Changing a minibinder against an archaeal iron-molybdenum cofactor-binding protein

The target is an iron-molybdenum cofactor-binding protein from a Candidatus Bathyarchaeota archaeon.

Target sequence: MRIAIPTEGKRKLSNKVADTFSRTSKFTIVTIKDSKIDSVELISNPGETPERGAGPLAARALKENNVDLVLTGEMGPGAKNILDALNIEIKLVEQGKSVKEVVSPYIESG

Starting binder sequence: GEEEEEADIDNLDDDADDEAAADALANQSAATIIEIINARIDIGREILKNAKSPRQIRIATILFIKAIRDIIRLLQ

The two are predicted to dock like this:
């Protein structure tokens, strides 16, 4: 299972959930295998800089990276509609929490 | 859900209205505009590959319409 979290920093698991989805600078992609973290990657979000069209650009980047689930603090209605139509699950999480905190429900302890 | 899907479907970019969109195109490179067009088409095609609902077909159709409008604006 591949989870995308919008983030703005250079850190991975300790980075914080960003305030925006479509215009975040990066997505932190956490791959979970057998209820354990298999990998953590950072990708640049092509939706960050254009004056418009952020939603489609962000959604295509996530689909191309085989993302199954987005954990985000907010989601614009346009991006939500696109991700829903792509069958990418969306769950709202508290802004400012760490990536590690928001992915913890998907990880077996120990 | 209280809100109808039609109210949100016309703004798949989470952008301002059409006047702000036209101004944004004037400020963006042709390469960037082309990437937005391609993203809309790529997503629309991906949605249709596995579409199970009329809503998914409508979203894909709107993406294609927005891609065509962007192409027309780019040619002006």
């Amino acid at each position: 299972m591949r989870i995308a979290i919008p983030t703005e920093g250079k850190r991975k698991l300790s980075n914080k959930v960003a305030d925006t989805f479509s215009r975040t600078s990066k997505f932190t992609i956490v791959t979970i295998k057998d209820s354990k973290i298999d990998s953590v990657e950072l990708i640049s979000n092509p939706g960050e800089t254009p004056e418009r069209g952020a939603g489609p650009l962000a959604a295509r980047a996530l689909k191309e990276n085989n993302v199954d689930l987005v954990l985000t603090g907010e989601m614009g209605p346009g991006a939500k509609n696109i991700l829903d139509a792509l069958n990418i699950e969306i769950k709202l999480v508290e802004q400012g929490k760490s990536v590690k905190e928001v992915v913890s429900p998907y990880i077996e302890s120990g | 859900g209280e809100e109808e899907e039609e109210a949100d479907i016309d703004n798949l970019d989470d952008d301002a209205d059409d006047e702000a969109a036209a101004d944004a195109l004037a400020n963006q490179s042709a390469a960037t505009i082309i990437e937005i067009i391609n993203a809309r088409i790529d997503i629309g095609r991906e949605i249709l590959k596995n579409a199970k609902s009329p809503r998914q077909i409508r979203i894909a159709t709107i993406l294609f319409i927005k891609a065509i409008r962007d192409i027309i604006r780019l040619l002006q």

All structures and binding outcomes here are computed predictions, and none has experimental support.

Q: Binder Q28 touches target P50 and hydrogen-bonds to E51's backbone, binder I36 meets target G53 and L57, and binder D42 forms a salt bridge with target R60. Does Q28K+I36Y+D42E improve complementarity at the interface?

A: No, binding is predicted to worsen, so the starting binder remains the working design. K28 pairs with target E51, Y36 lies against target P50, R52 and L57, and E42 touches R60 without the salt bridge. Binder I43 loses target P56 and I82. The bulky tyrosine may unseat the helix, though no change is isolated.

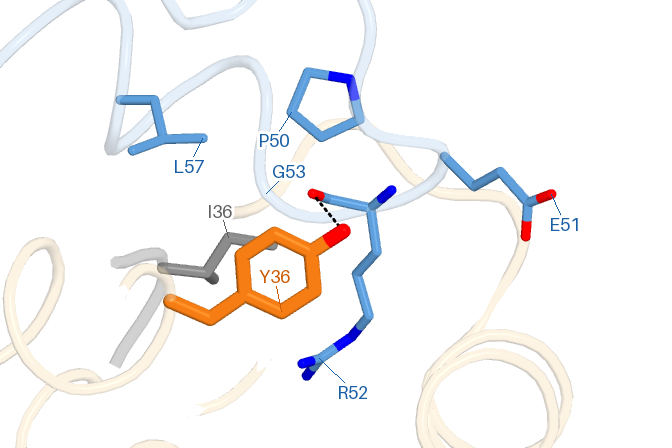
I36Y near target P50, E51, R52, G53 and L57, with the old side chain gray, the new one orange and target residues blue. Each close-up shows one of several predicted models, with close polar atoms joined by dashes; some don't hold up in repeat predictions, and the text doesn't count them.

Q: Binder D14 hydrogen-bonds to the backbone of target G78 and A79, while binder N38 and D70 only graze target R60 and R52, respectively. What happens to binding with D14V+N38Y+D70E?

A: Predicted binding stays about level, and the changes are dropped. The binder settles differently, with V14 against target I82, Y38 still marginal and E70 paired with target R52. Binder D13 loses its own salt bridge to R52, so gains and losses may cancel.

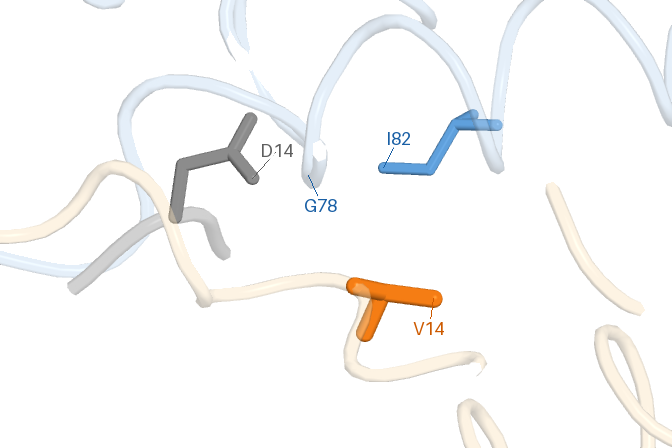
D14V with target G78 and I82, the old binder overlaid on the new pose.

Q: Binder L12 touches target I82, binder D15 pairs with target R23 and R52, and binder I59 rests on target N81 and A85. How does L12R+D15N+I59T affect the favourability of binding?

A: It is predicted to be essentially unaffected, and the working design stands. R12 and N15 make no lasting contact, while T59 meets target I82 and A85. The old contacts at binder positions 12 and 15 may be dispensable.

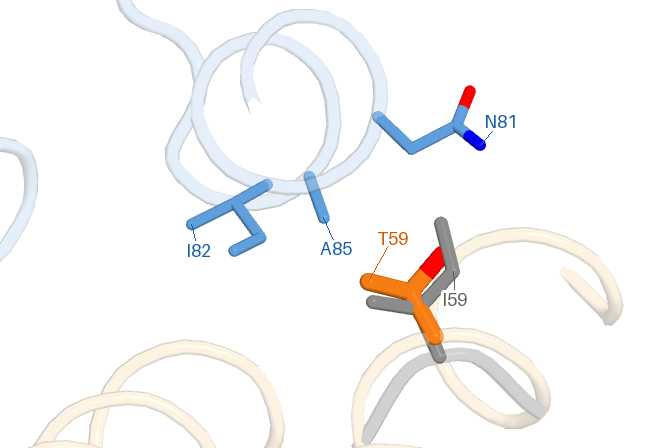
I59T beside target N81, I82 and A85.

Q: Binder N27, in a loop, has no regular contact with the target. Does N27K improve complementarity?

A: No, modelled binding is about the same, and the change is not kept. The lysine also stays clear of the target, which probably leaves its charge without a partner.

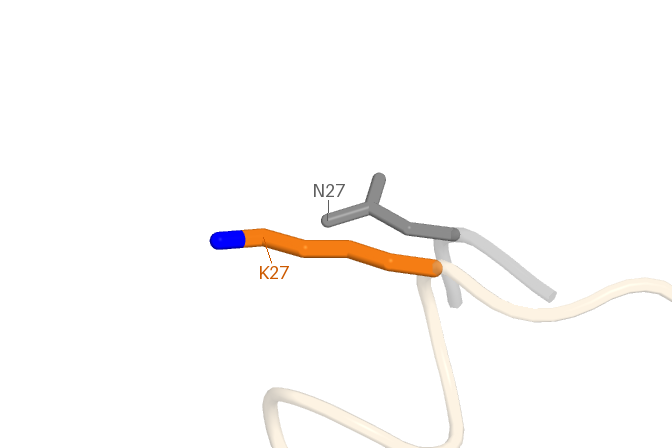
N27K, with no target residue near enough to draw.

Q: Binder D42 pairs with target R60 but also lies near the like charge of target E64. What happens to binding with D42Q?

A: It is expected to stay level, so D42 remains. Glutamine hydrogen-bonds to R60 and still rests against it. Giving up the salt bridge may be balanced by removing the repulsion from E64.

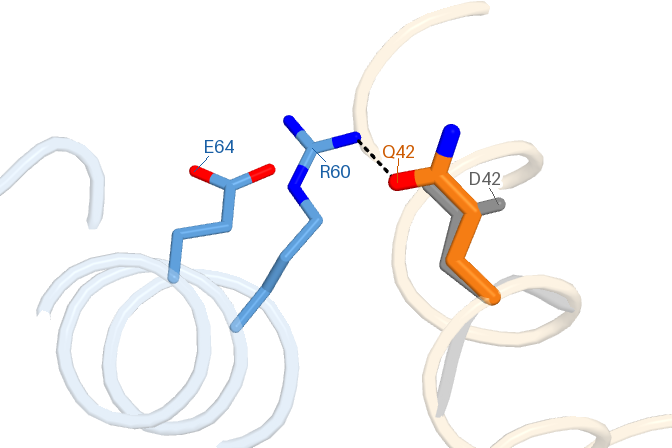
D42Q with target R60 and E64.

Q: Binder I59, on the fourth helix, lies against target N81 and A85. How does I59F affect the favourability of binding?

A: It falls sharply in the prediction, and the change is rejected. Phenylalanine adds target I82 to those contacts, but binder D13 loses target R52 and G53, and binder D14 loses target G76. The ring is probably too large to fit without disturbing the surrounding interface.

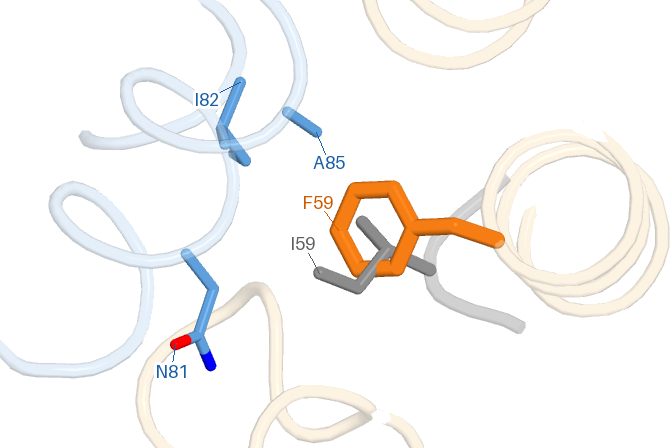
I59F against target N81, I82 and A85.

Q: Binder Q28 touches target P50 and E51 and hydrogen-bonds to the latter's backbone. Does Q28I improve complementarity?

A: Yes, binding is predicted to improve, and this becomes the working design. Isoleucine rests on E51 without the hydrogen bond. Binder A26 now touches E51 too, and binder D23 takes over from D13 and D15 in pairing with target R52. A side chain branched close to the backbone may set the binder's loop in a shape that suits this target loop.

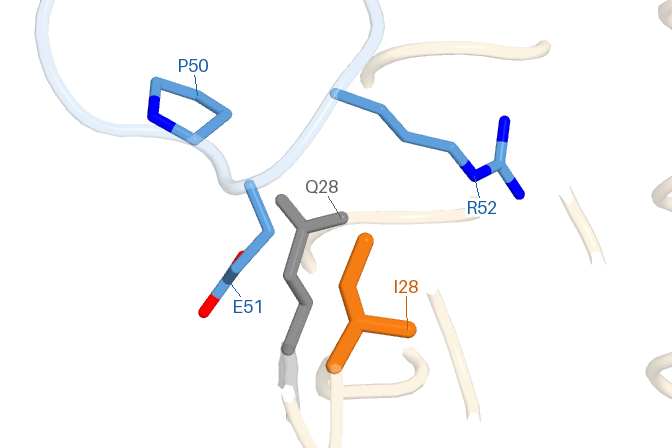
Q28I beside target P50, E51 and R52.

Q: Binder D15 now pairs with target R23 and touches R52 and G53. Binder I43 covers target P56, R60, I82 and L86, and binder I59 meets target N81 and A85. What happens to binding with D15N+I43L+I59V?

A: Predicted binding improves, and all three changes join Q28I in the working design. N15 lets go of the target, L43 exchanges target L86 for A59, and V59 keeps only A85. Binder L63 also reaches target I82. The reshaped hydrophobic face may nest better against the target's helices, but no single change can be credited.

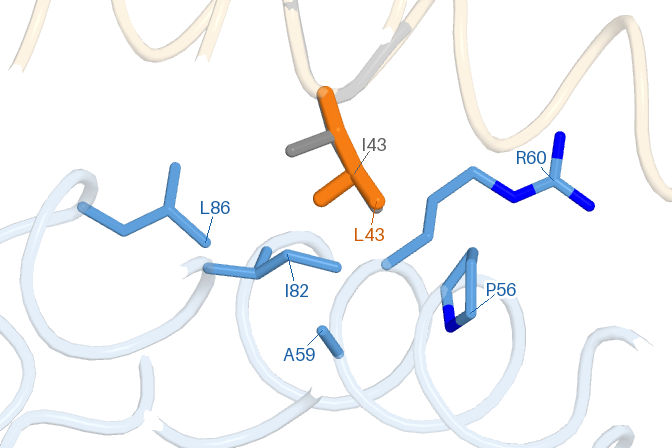
I43L among target P56, A59, R60, I82 and L86.

Q: Binder R40 rests on target P56, close to the like charge of target R52. How does R40E affect the favourability of binding?

A: It goes down in the model, so R40 stays. Glutamate only brushes R52 and P56, forming no salt bridge. Binder D23 loses its pairing with R52, and binder L63 leaves target I82. Another acid may upset the existing arrangement around R52 without offering a replacement.

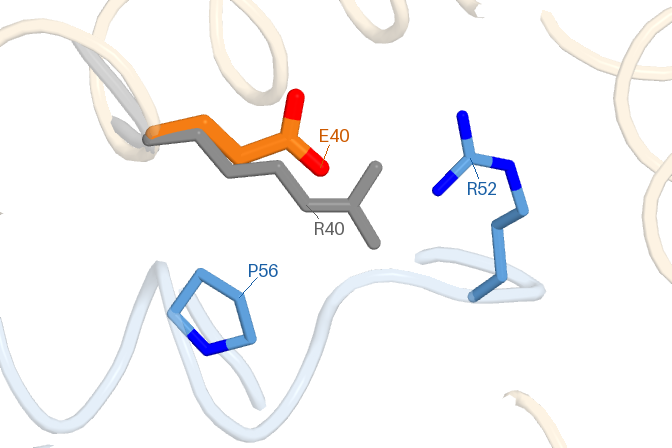
R40E near target R52 and P56.

Q: Binder K66 has no persistent target contact in the working design. Does K66F improve complementarity?

A: No, binding is predicted to worsen, and the change is discarded. Phenylalanine does not engage the target either. Binder E19 and D23 lose target R52, although binder D14 gains target G76 and G78. Any effect seems indirect, and the contacts at position 66 do not explain it.

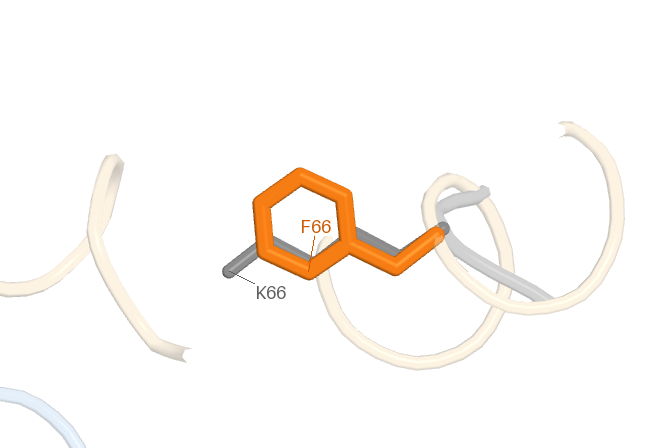
K66F, with no target residue close enough to show.

Q: Binder D70 forms a salt bridge with target R52 in the working design. What happens to binding with D70N?

A: It is expected to deteriorate, so D70 is retained. The similarly sized but neutral asparagine loses the contact, and binder E19 and D23 also part from R52. A salt bridge gained between binder E46 and target K63 does not make up for this. The negative charge probably helps hold R52 in place, consistent with the pairing that E70 made earlier.

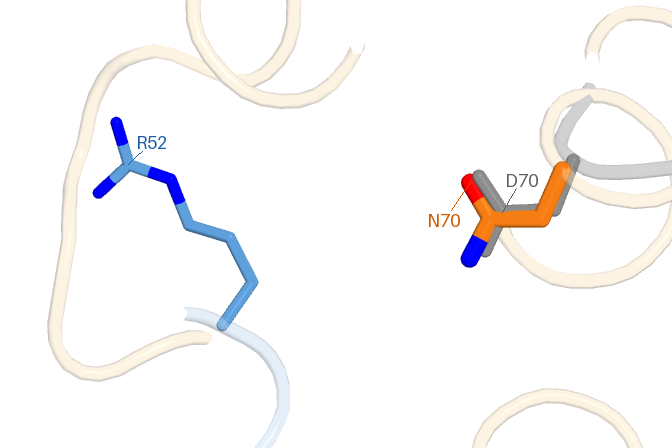
D70N with target R52.

Q: Binder D8, K52 and K66 all lack lasting target contacts. How does D8E+K52T+K66F affect the favourability of binding?

A: The computed favourability drops, and none is carried forward. E8 touches target P77 and its backbone hydrogen-bonds to target N81, while T52 and F66 stay off the target. Binder E19 and D23 again lose target R52. K66F did this alone, so it may account for the decline.

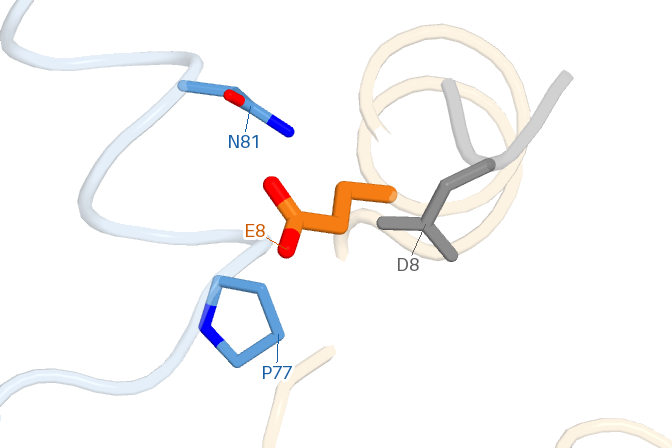
D8E with target P77 and N81, the old binder superimposed on the new pose.

Q: Binder A7, on the first helix, makes no sustained contact with the target. Does A7E improve complementarity?

A: No, predicted binding is about unchanged, and A7 stays. Glutamate finds no partner either. Binder E19 slips off target R52, which suggests that this contact alone matters little.

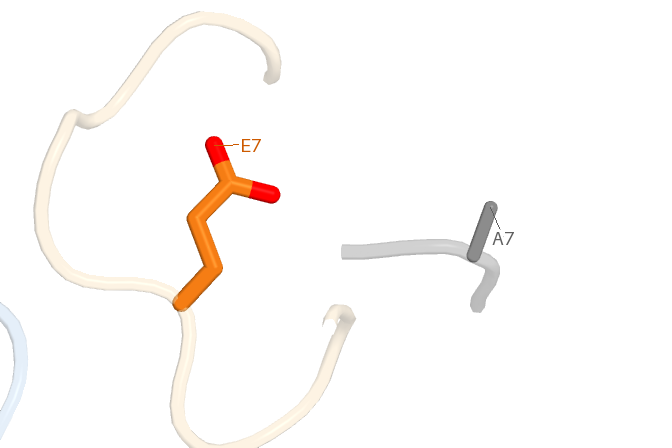
A7E with the old binder overlaid on the new pose and no target residue near enough to draw.

Q: Binder A39, on the third helix, sits against target P56, L57 and R60. What happens to binding with A39R?

A: Predicted binding deteriorates greatly, and the change is rejected. The model cannot place this binder reliably, so no new contacts can be described. Alanine probably lets the two helices approach closely, whereas arginine would force a long, positive side chain into a tight space beside target R60.

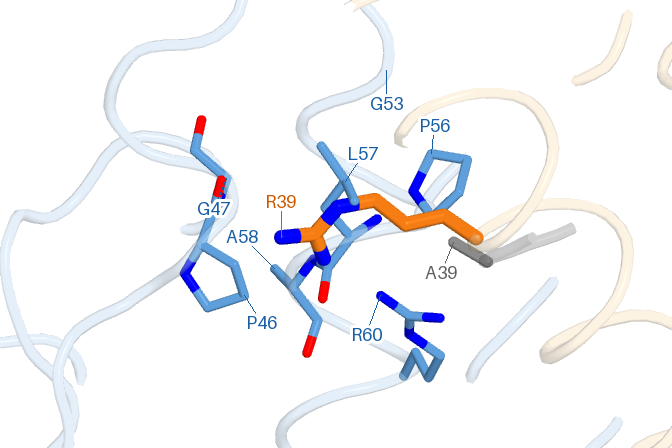
A39R laid onto the earlier design's pose, with target residues including G53, P56, L57 and R60.

Q: Binder R40 still touches target P56 and lies near target R52. How does R40N affect the favourability of binding?

A: It is predicted to be largely unaffected, and the working design is unchanged. Asparagine only skims P56, while binder D8, D13 and D14 pick up target P77, G53 and S22, respectively. Taken with R40E, this suggests that the position can spare its positive charge but does not welcome a negative one.

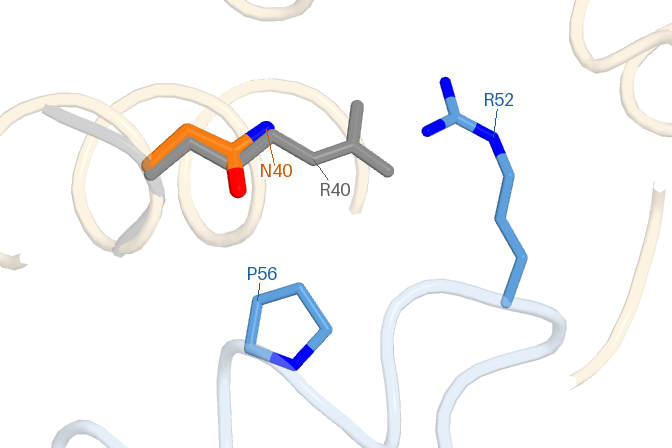
R40N near target R52 and P56.

Q: Binder I36 touches target R52 and G53, while binder I9 and K66 have no regular target contact. Does I9L+I36V+K66F improve complementarity?

A: No, modelled binding worsens, and the changes are dropped. L9 reaches target N81, V36 trades target R52 for L57, and F66 remains unengaged. Binder E19 and D23 lose R52, as in both earlier trials with K66F, so the other two changes cannot be judged separately.

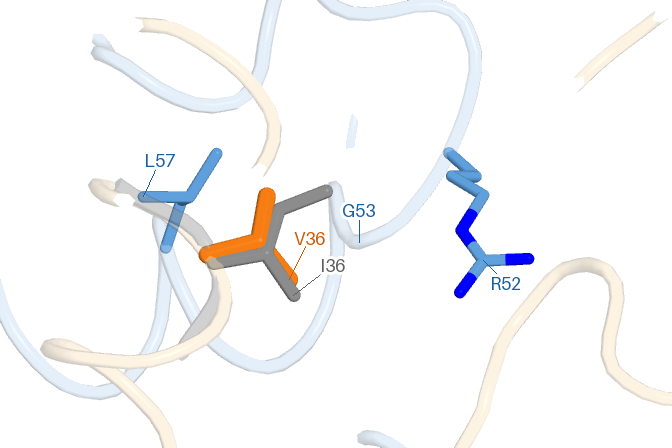
I36V beside target R52, G53 and L57.

Q: Binder I33 grazes target R52, binder R55 hydrogen-bonds to target N81, and binder V59 rests on target A85. What happens to binding with I33W+R55H+V59H?

A: It is predicted to become much weaker, so the working design stands. The binder moves on the target, W33 and H55 make no lasting contact, and H59 meets N81 instead of A85. Binder D23 loses target R52, and the like-charged binder R69 comes near it. A ring at position 59 may be too bulky, as with I59F, though the other changes could share the cost.

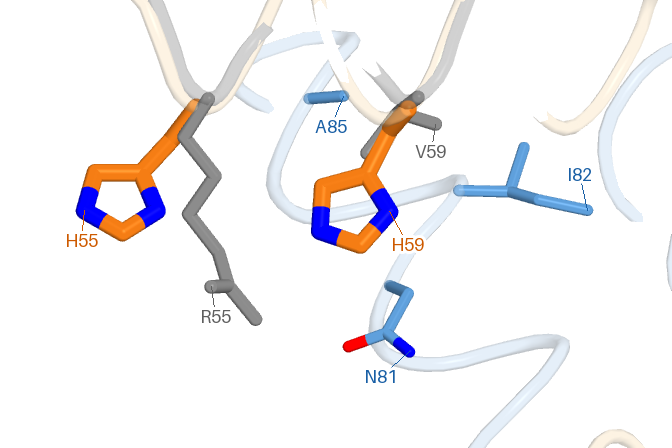
V59H+R55H with target N81, I82 and A85.

Q: Binder V59 contacts target A85 in the working design. How does V59T affect the favourability of binding?

A: It goes down in the prediction, and valine is kept. Threonine touches target I82 and A85, while binder E19 and D23 lose target R52. It has nearly valine's shape, so its hydroxyl may be a poor match for these nonpolar neighbours. Threonine showed no net cost earlier, but that was against isoleucine and alongside other changes.

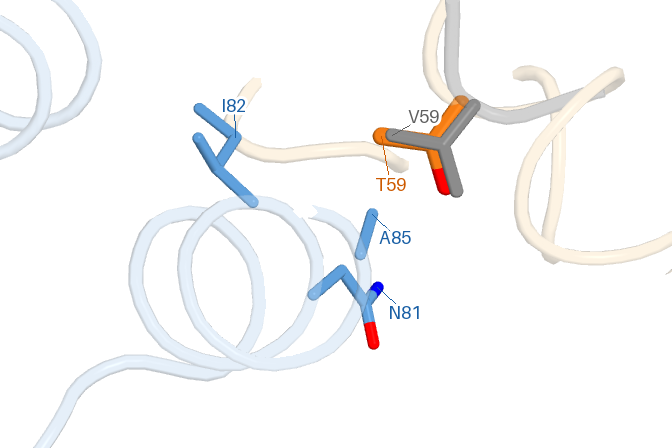
V59T against target N81, I82 and A85.

Q: Binder I28 rests against target E51. Does I28L improve complementarity?

A: No, binding is predicted to worsen, and I28 stays. Leucine moves to target P50 and R52, and binder D13 replaces D23 in the salt bridge with R52. Since leucine and isoleucine are the same size and similarly hydrophobic, the position of the branch probably matters.

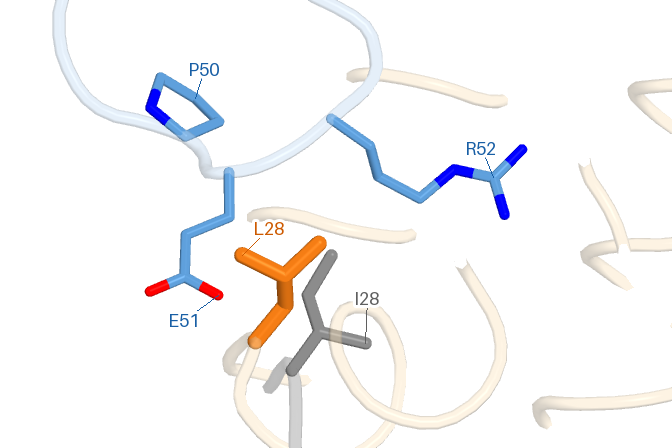
I28L near target P50, E51 and R52.

The best design overall carries D15N+Q28I+I43L+I59V. It is predicted to bind better than the starting binder, and its interface is modelled with confidence.

Final binder sequence: GEEEEEADIDNLDDNADDEAAADALANISAATIIEIINARIDLGREILKNAKSPRQIRVATILFIKAIRDIIRLLQ

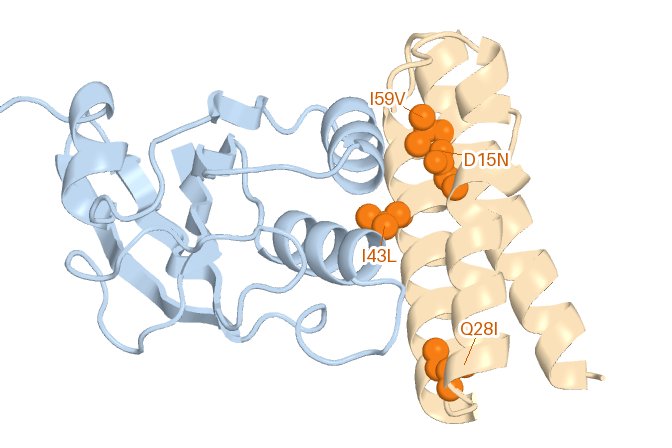
The whole final complex, with the target pale blue, the binder pale orange and side chains that differ from the start as orange spheres.

The predictions favor a close, mostly nonpolar fit against the target's helices. Binder position 39 seems to need a small side chain such as alanine against target P56, L57 and R60. Binder L43, I47, V59 and L63 supply aliphatic contacts to the patch around target P56, I82, A85 and L86. At binder position 59, a compact hydrophobic residue is preferred, with valine ahead of threonine.

At the target loop from P50 to G53, the predictions favor isoleucine at binder position 28, against E51, and acids at binder positions 23 and 70 to pair with R52. The D23 salt bridge disappears in most of the later trials with weaker predicted binding, though that does not prove it is the cause. Binder E35 and D42 pair with target R60, and a neutral hydrogen-bonding side chain does about as well at position 42.

The predictions argue against arginine at binder position 39, rings at 59, leucine at 28, glutamate at 40, phenylalanine at 66 and removing the charge at 70. Adding charge at binder positions 7 and 27, which do not engage the target, brings no predicted gain.